# Side-chain recognition between a minibinder and a Bacillus Imm33 domain protein

The surface covered by this 93-residue minibinder is a largely nonpolar patch on an immunity protein Imm33 domain-containing protein from Bacillus. Helical residues form most of it, with a loop and neighboring strands completing the site.

Target sequence: MVSKNIINKTGKLKRILRENLIEAADDSWKFVSEFDDDNSIDDSENLALCDFNAVANIELAILGIYELPIGSDLQLVSENGKIRFINNLTGE

Starting binder sequence: SLARKAENRRKVKKVLGLMLDRLAGGSYSSNLEAADGFANAVDAMLDFNPRFIDATVEVLEEAIKEYGKRPVPDYVRRALRIVLGYVLARRAN

Structure prediction before any mutation:
């Protein structure tokens, strides 16, 4: 699942979650833009069905977190043009 | 252990392969943009899996040889060498 703000290029990728979802065919990843909040990402009208590989075409760096488990919650940060991921659960 | 090293290498080869496939098939406005994207992806992998560092060097060295044979854009070959340099520097520190 990906925020429509990311697909439509109205907001940049800012947060990535991997949730234990009910649907077995879901890849369990959720991609959240800088303009989304908890309310907007709970509203299915703001989300599009999009696989991990499609989002990797927008931001290649997410392939580095490919192996992370269910429950992962990451913040994407940009520092002097370099992109990093911070684990929101550990602050690291 | 040899089993652990083989598993690490298999995982790294899979992930780096996905990165390189996207890099080769992507639309990049500059060679630096391509190399920066690849470096960010590899750094993210190593930040969360520091035990992959040696396997990453090995797989990148092999990829440089293999992509020297393939008809890929020059920015892919250049990005491979730039990122190998970054990973080697990272391992040394």
């Amino acid at each position: 699942m990906v925020s429509k703000n990311i697909i439509n290029k109205t907001g940049k990728l800012k947060r990535i979650l991997r949730e234990n979802l009910i649907e077995a065919a879901d890849d369990s990843w959720k991609f959240v833009s800088e303009f989304d909040d908890d309310n907007s990402i709970d509203d299915s009208e703001n989300l599009a069905l999009c696989d991990f590989n499609a989002v990797a075409n927008i931001e290649l760096a997410i392939l580095g977190i490919y192996e992370l488990p269910i429950g992962s919650d990451l913040q994407l940060v940009s520092e002097n043009g370099k992109i990093r991921f911070i684990n929101n659960l550990t602050g690291e | 252990s040899l089993a652990r090293k083989a598993e690490n290498r298999r995982k790294v080869k899979k992930v780096l392969g996905l990165m390189l496939d996207r890099l080769a098939g992507g639309s990049y406005s500059s060679n630096l943009e391509a190399a920066d994207g690849f470096a960010n992806a590899v750094d993210a992998m190593l930040d969360f899996n520091p035990r992959f560092i040696d396997a990453t060097v090995e797989v990148l060295e092999e990829a440089i040889k293999e992509y020297g044979k393939r008809p890929v854009p020059d920015y892919v070959r250049r990005a491979l060498r730039i990122v190998l340099g970054y990973v080697l520097a990272r391992r040394a520190n």

The binder's first helix lies across target L60, L63 and Y66. Its second helix covers target A61 and G64, places F48 in a hydrophobic cluster, and makes polar contacts with target strand residues K82 and I83.

All structures and binding outcomes here are computational predictions, and none comes from an assay. Each mutant is compared with the parent sequence, meaning the best design up to that point. Mutations are always in the binder, and target residues are labeled as such.

## 1. G37->I

G37->I is predicted to weaken binding to the target. G37, in the second helix, only grazes target L60, and with isoleucine there the binder has no reliably modelled placement. A branched side chain may need more room than this spot offers. Glycine stays.

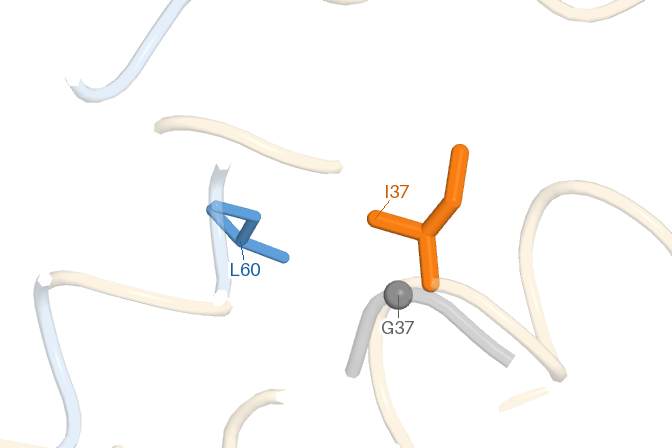
G37->I beside target L60, with the old residue in gray, the new side chain in orange and the target in blue. Here and below, any dashes link polar atoms that lie close in one sampled model; the discussion ignores those that don't recur across predictions.

## 2. M45->K

Scoring M45->K suggests far poorer binding to the target. In the second helix, M45 rests against target G64, and their backbones share a hydrogen bond. The lysine mutant yields no trustworthy complex. Lysine has the same backbone groups, so the likelier problem is burying a charge where methionine supplies a nonpolar surface. M45 is retained.

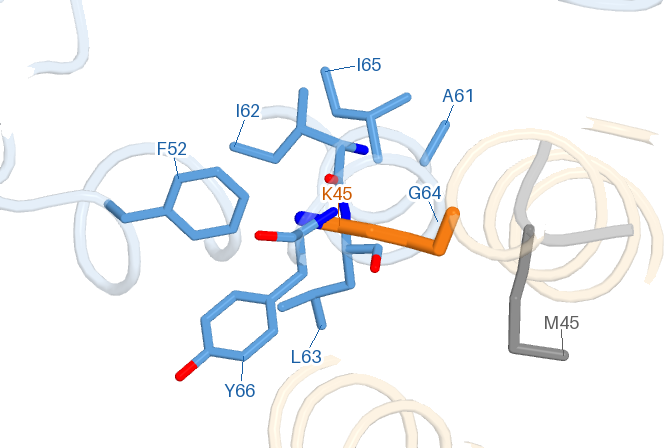
M45->K laid onto the parent's pose, with target residues including L63, G64, I65 and Y66.

## 3. V15->H

The V15->H mutation is expected to leave affinity about the same. V15, in the first helix, brushes target L63, Y66 and E67. Histidine reaches further, contacting target G64, Y66 and E67 and hydrogen bonding to target E67 and the backbone of target L63. Binder R22 also gains contact with target L63. The new hydrogen bonds may merely repay the cost of stripping water from polar groups, and the mutation is not kept.

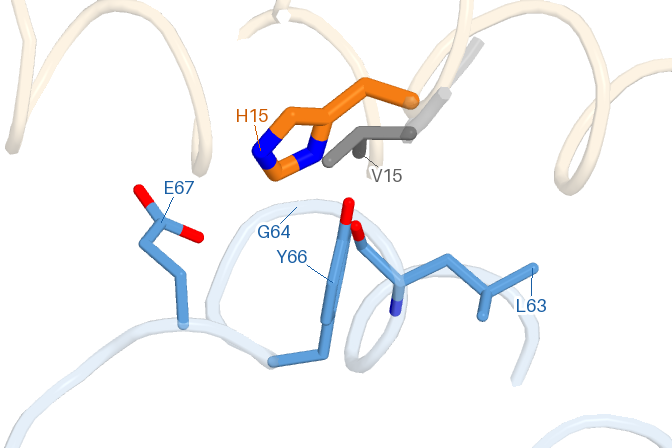
V15->H with target L63, G64, Y66 and E67.

## 4. R22->L/G37->M

The predicted consequence of R22->L/G37->M is weakened binding. In the first helix, leucine keeps arginine's contact with target L60 and exchanges target N53 for A56. M37, like glycine, hardly reaches target L60. Elsewhere, binder L18 loses target Y66 and binder A44 loses target G64. Added bulk at position 37 could be shifting the helices, but the two effects cannot be separated. Neither mutation is carried forward.

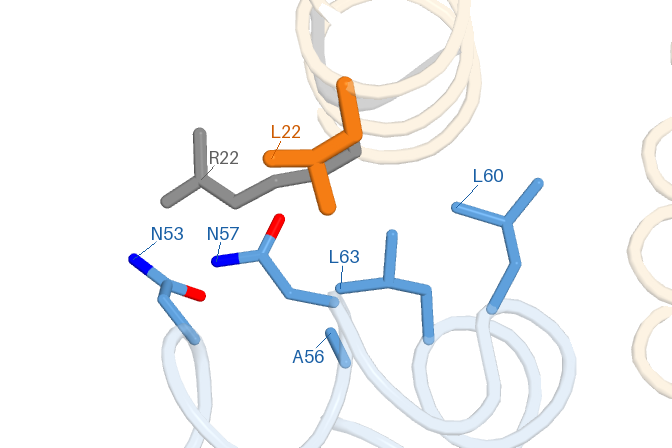
R22->L with target N53, A56, N57, L60 and L63.

## 5. A41->L

A41->L greatly weakens computed binding. The methyl group of A41, in the second helix, nestles against target L60 and A61, whereas the leucine mutant cannot be placed with confidence. Alanine lets helices approach closely, and a larger side chain probably holds them apart, however hydrophobic it is. The parent sequence stands.

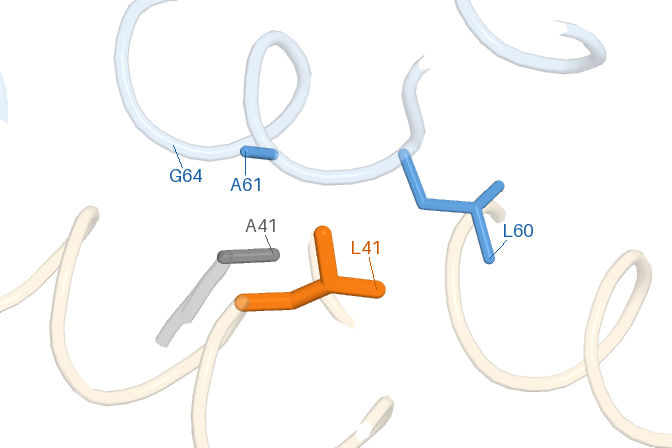
A41->L with target L60, A61 and G64.

## 6. N40->K/D43->N

Scoring N40->K/D43->N suggests much poorer binding. These second-helix residues hold a target strand: N40 lies against target I83 and hydrogen bonds to its backbone, while D43 forms a salt bridge with target K82. No dependable complex emerges for the mutant. Removing a negative charge and adding a positive one near a target lysine plausibly turns attraction into repulsion, though neither mutation is tested alone. Both are dropped.

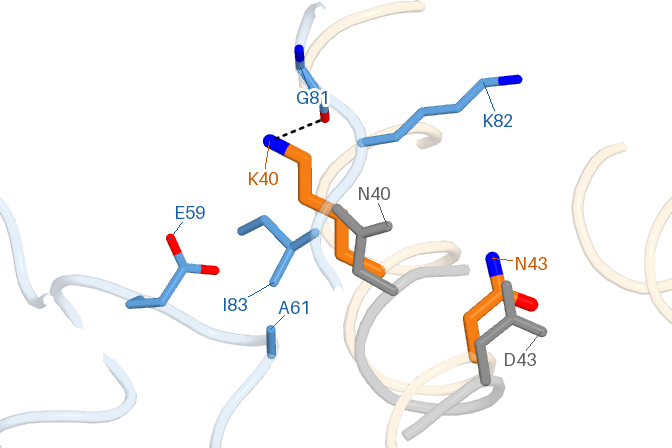
N40->K/D43->N with target E59, A61, G81, K82 and I83.

## 7. K14->E/V15->T

The K14->E/V15->T pair largely spares predicted affinity. In the first helix, K14 leans on target Y66, while its replacement brings a negative charge close to target E67. Threonine turns the glancing contact of V15 into packing and a hydrogen bond with target Y66. That gain may offset the repulsion, or both effects may be small. The parent sequence is unchanged.

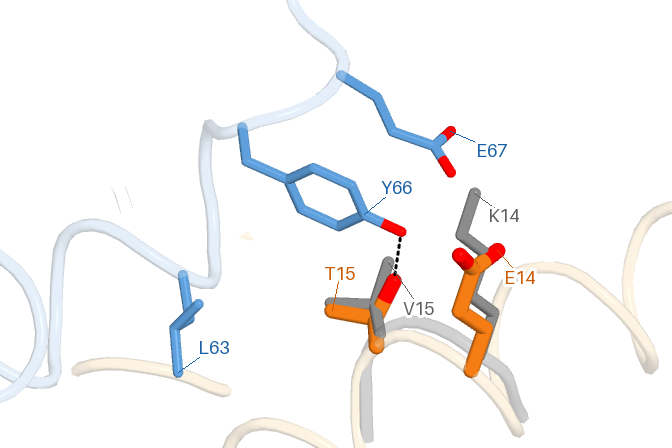
K14->E/V15->T with target L63, Y66 and E67.

## 8. M19->Y/L23->F

The modelled consequence of M19->Y/L23->F is roughly preserved binding. Both first-helix rings settle on target L60, whereas M19 contacts target L63 and L23 only skims target L60. Binder A41 shifts from target L60 to L63, and binder N40 gains target A61. The aromatic bulk seems to redistribute packing without improving it, and the pair is not retained.

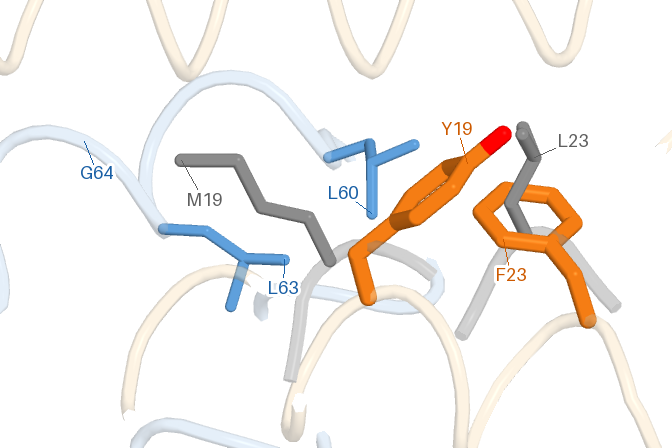
M19->Y/L23->F with target L60, L63 and G64.

## 9. N49->F/F52->K

N49->F/F52->K is predicted to strengthen binding. Neither N49, in the loop after the second helix, nor F52, in the third helix, touches the target consistently. F49 now lies against target loop residues E67 and L68, and K52 forms a salt bridge with target E67, although binder L18 loses target Y66. Extending the interface onto this loop probably explains the gain, with each mutation's share unknown. This mutant becomes the parent sequence.

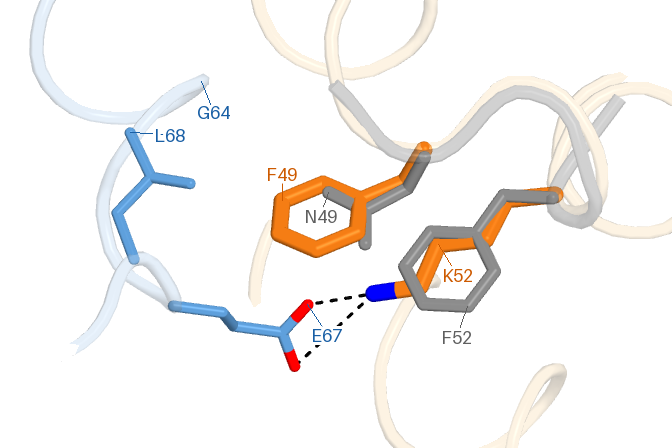
N49->F/F52->K with target G64, E67 and L68.

## 10. K14->R/A41->E

Scoring K14->R/A41->E points to far poorer binding. In the parent sequence, K14 makes only marginal contact with target Y66, while A41 fits against target L60 and A61. The mutant has no credible bound arrangement. Glutamate is the likelier cause, since it brings bulk and charge to a nonpolar spot that also disfavors leucine, but arginine may contribute. Both are discarded.

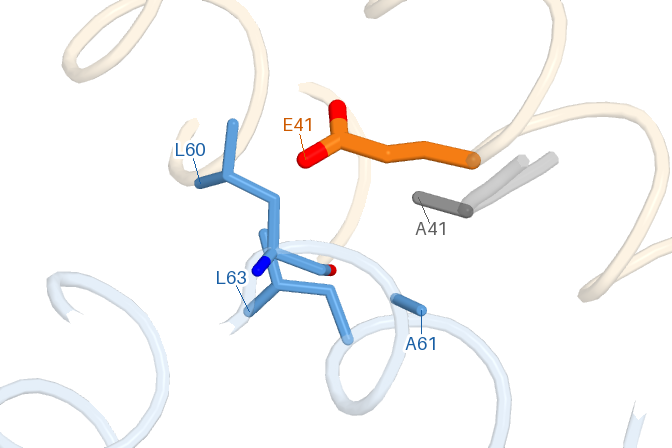
A41->E with target L60, A61 and L63.

## 11. M19->T/R22->V

The M19->T/R22->V pair boosts computed affinity. Threonine keeps methionine's contact with target L63 and adds target L60. R22 touches target N53 and L60 and hydrogen bonds to target N57; valine gives up that bond and sits among target A56, N57, L60 and L63.

Binder K14, V15 and L18 all gain packing against target Y66, while binder L18 loses target L63 and binder A41 loses target L60. The shorter side chains may together let the first helix seat more closely. Both enter the parent sequence.

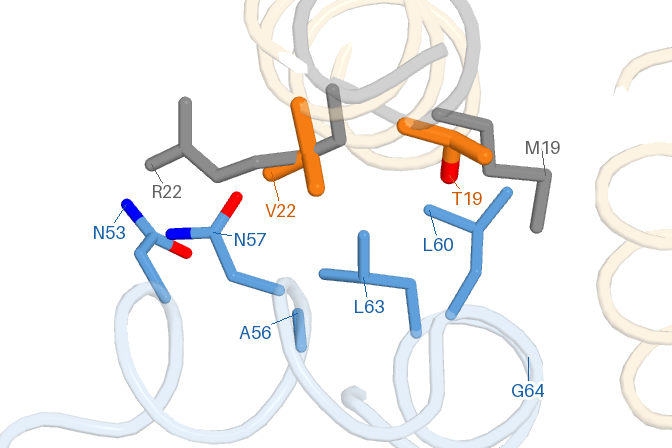
M19->T/R22->V with target N53, A56, N57, L60, L63 and G64.

## 12. F49->Y

The expected consequence of F49->Y is essentially preserved binding. Tyrosine in the binder loop keeps the contact with target L68 and replaces packing against target E67 with a hydrogen bond to its backbone. Binder M45 also regains its backbone hydrogen bond with target G64. The ring common to both residues appears to matter more than the added hydroxyl, and F49 remains.

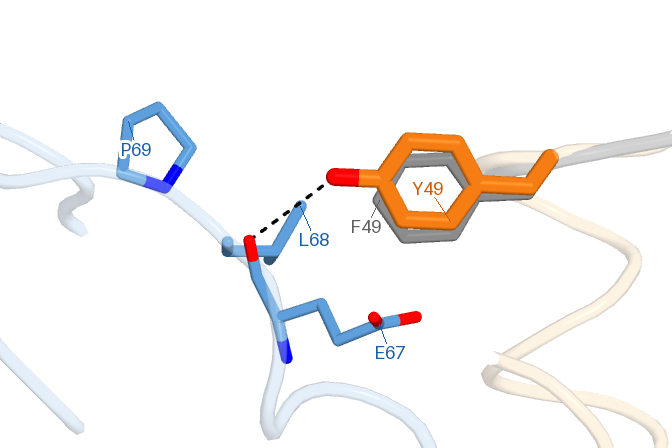
F49->Y with target E67, L68 and P69.

## 13. A44->Y

A44->Y sharply weakens predicted binding. A44 points from the second helix toward target G64 and F85, and with tyrosine the binder's position becomes uncertain. The space between these surfaces is probably much too small for an aromatic ring. The mutation is set aside.

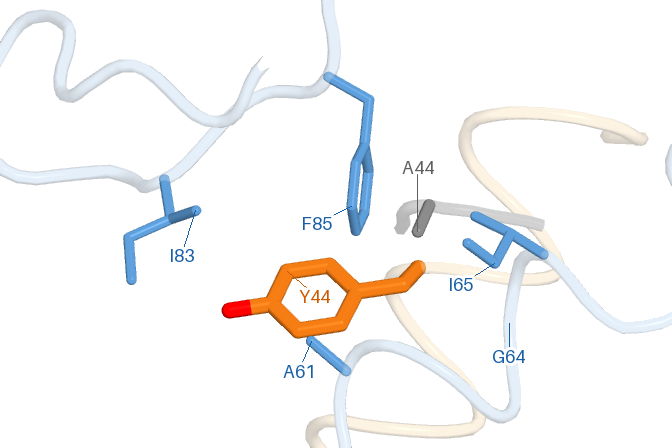
A44->Y with target A61, G64, I65, I83 and F85.

## 14. T19->M/F48->L

Scoring T19->M/F48->L suggests poorer binding. F48, at the end of the second helix, spans target I65, L68, L74 and F85, of which leucine reaches only I65. Restoring M19 keeps target L63 but forfeits target L60. Binder N40 loses both its hydrogen bond and its packing with target I83, and binder V22 loses target L63, although binder L18 and A41 recover target L63 and L60, respectively.

An underfilled hydrophobic pocket is a plausible cause, but the reversal at position 19 may also count. The parent sequence keeps T19 and F48.

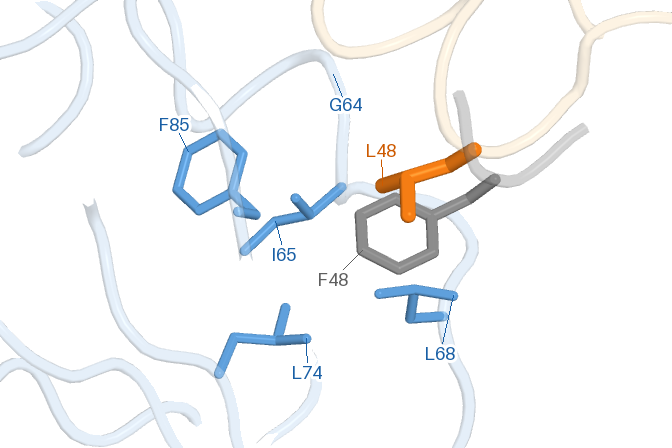
F48->L with target G64, I65, L68, L74 and F85.

## 15. A44->V

The A44->V mutation boosts modelled affinity. Valine meets the same target residues as alanine, G64 and F85, while binder A41 loses target A61, so the contacts alone do not explain the gain. Valine's two extra carbons may fill a small gap that cannot hold tyrosine. V44 joins the parent sequence.

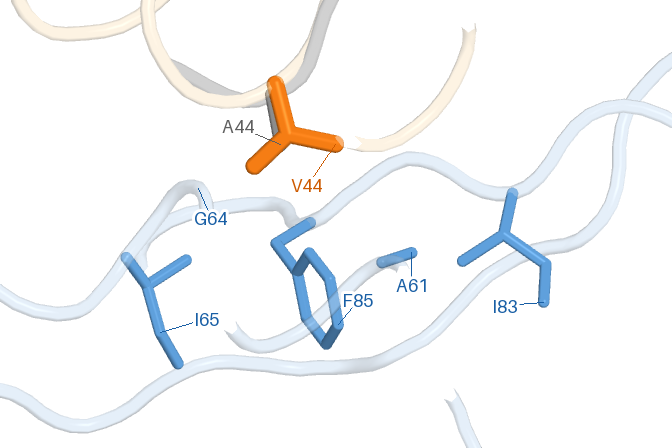
A44->V with target A61, G64, I65, I83 and F85.

## 16. V44->L

The predicted consequence of V44->L is greatly weakened binding. Leucine still touches target F85 but trades target G64 for A61. It is longer than valine and branches further from the backbone, so it probably overfills the space and disturbs the second helix's close approach to the target glycine. Valine stays.

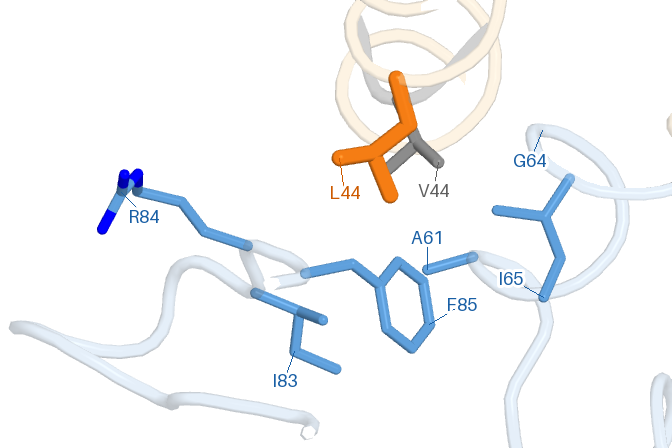
V44->L with target A61, G64, I65, I83, R84 and F85.

## The resulting design and the target's preferences

The best design is mutant 15, which carries M19->T/R22->V/A44->V/N49->F/F52->K. It is predicted to bind far better than the starting sequence, and its interface is modelled with confidence.

Final binder sequence: SLARKAENRRKVKKVLGLTLDVLAGGSYSSNLEAADGFANAVDVMLDFFPRKIDATVEVLEEAIKEYGKRPVPDYVRRALRIVLGYVLARRAN

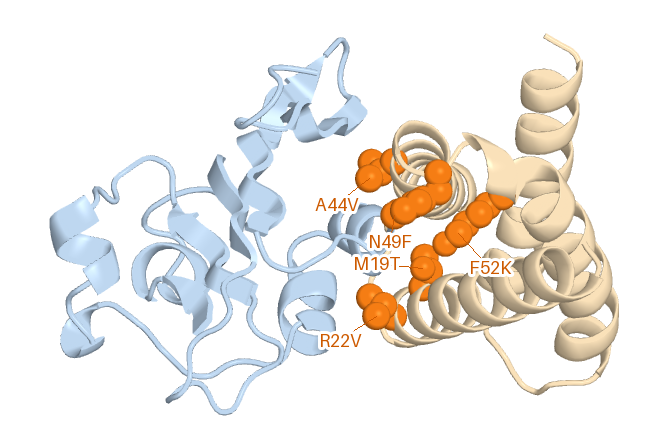
The whole final complex, with the target in pale blue, the binder in pale orange and side chains that differ from the start as orange spheres.

The predictions favor a closely fitted second helix in the binder: glycine at 37, alanine at 41 beside target L60, valine at 44 against target G64 and F85, and nonpolar methionine at 45 over target G64. Phenylalanine at 48 suits the cluster of target I65, L68, L74 and F85. At the strand, N40 supplies a hydrogen bond to the backbone of target I83, and acidic D43 pairs with target K82.

Around this core, the predictions favor compact T19 and V22 together over target L60 and L63, and an aromatic ring at 49 beside target L68, introduced along with K52. A binder lysine can pair with target E67, although in the final complex that partner is K11 rather than K52. Binder positions 14 and 15 tolerate the substitutions tried, and extra hydrogen bonds at 15 or 49 bring no clear predicted benefit.

The changes to avoid, by these predictions, are side chains as large as leucine at 41 or 44, isoleucine at 37 and lysine at 45. Paired mutations also argue against a charge at 41, a smaller residue at 48 and disruption of the N40 and D43 pair.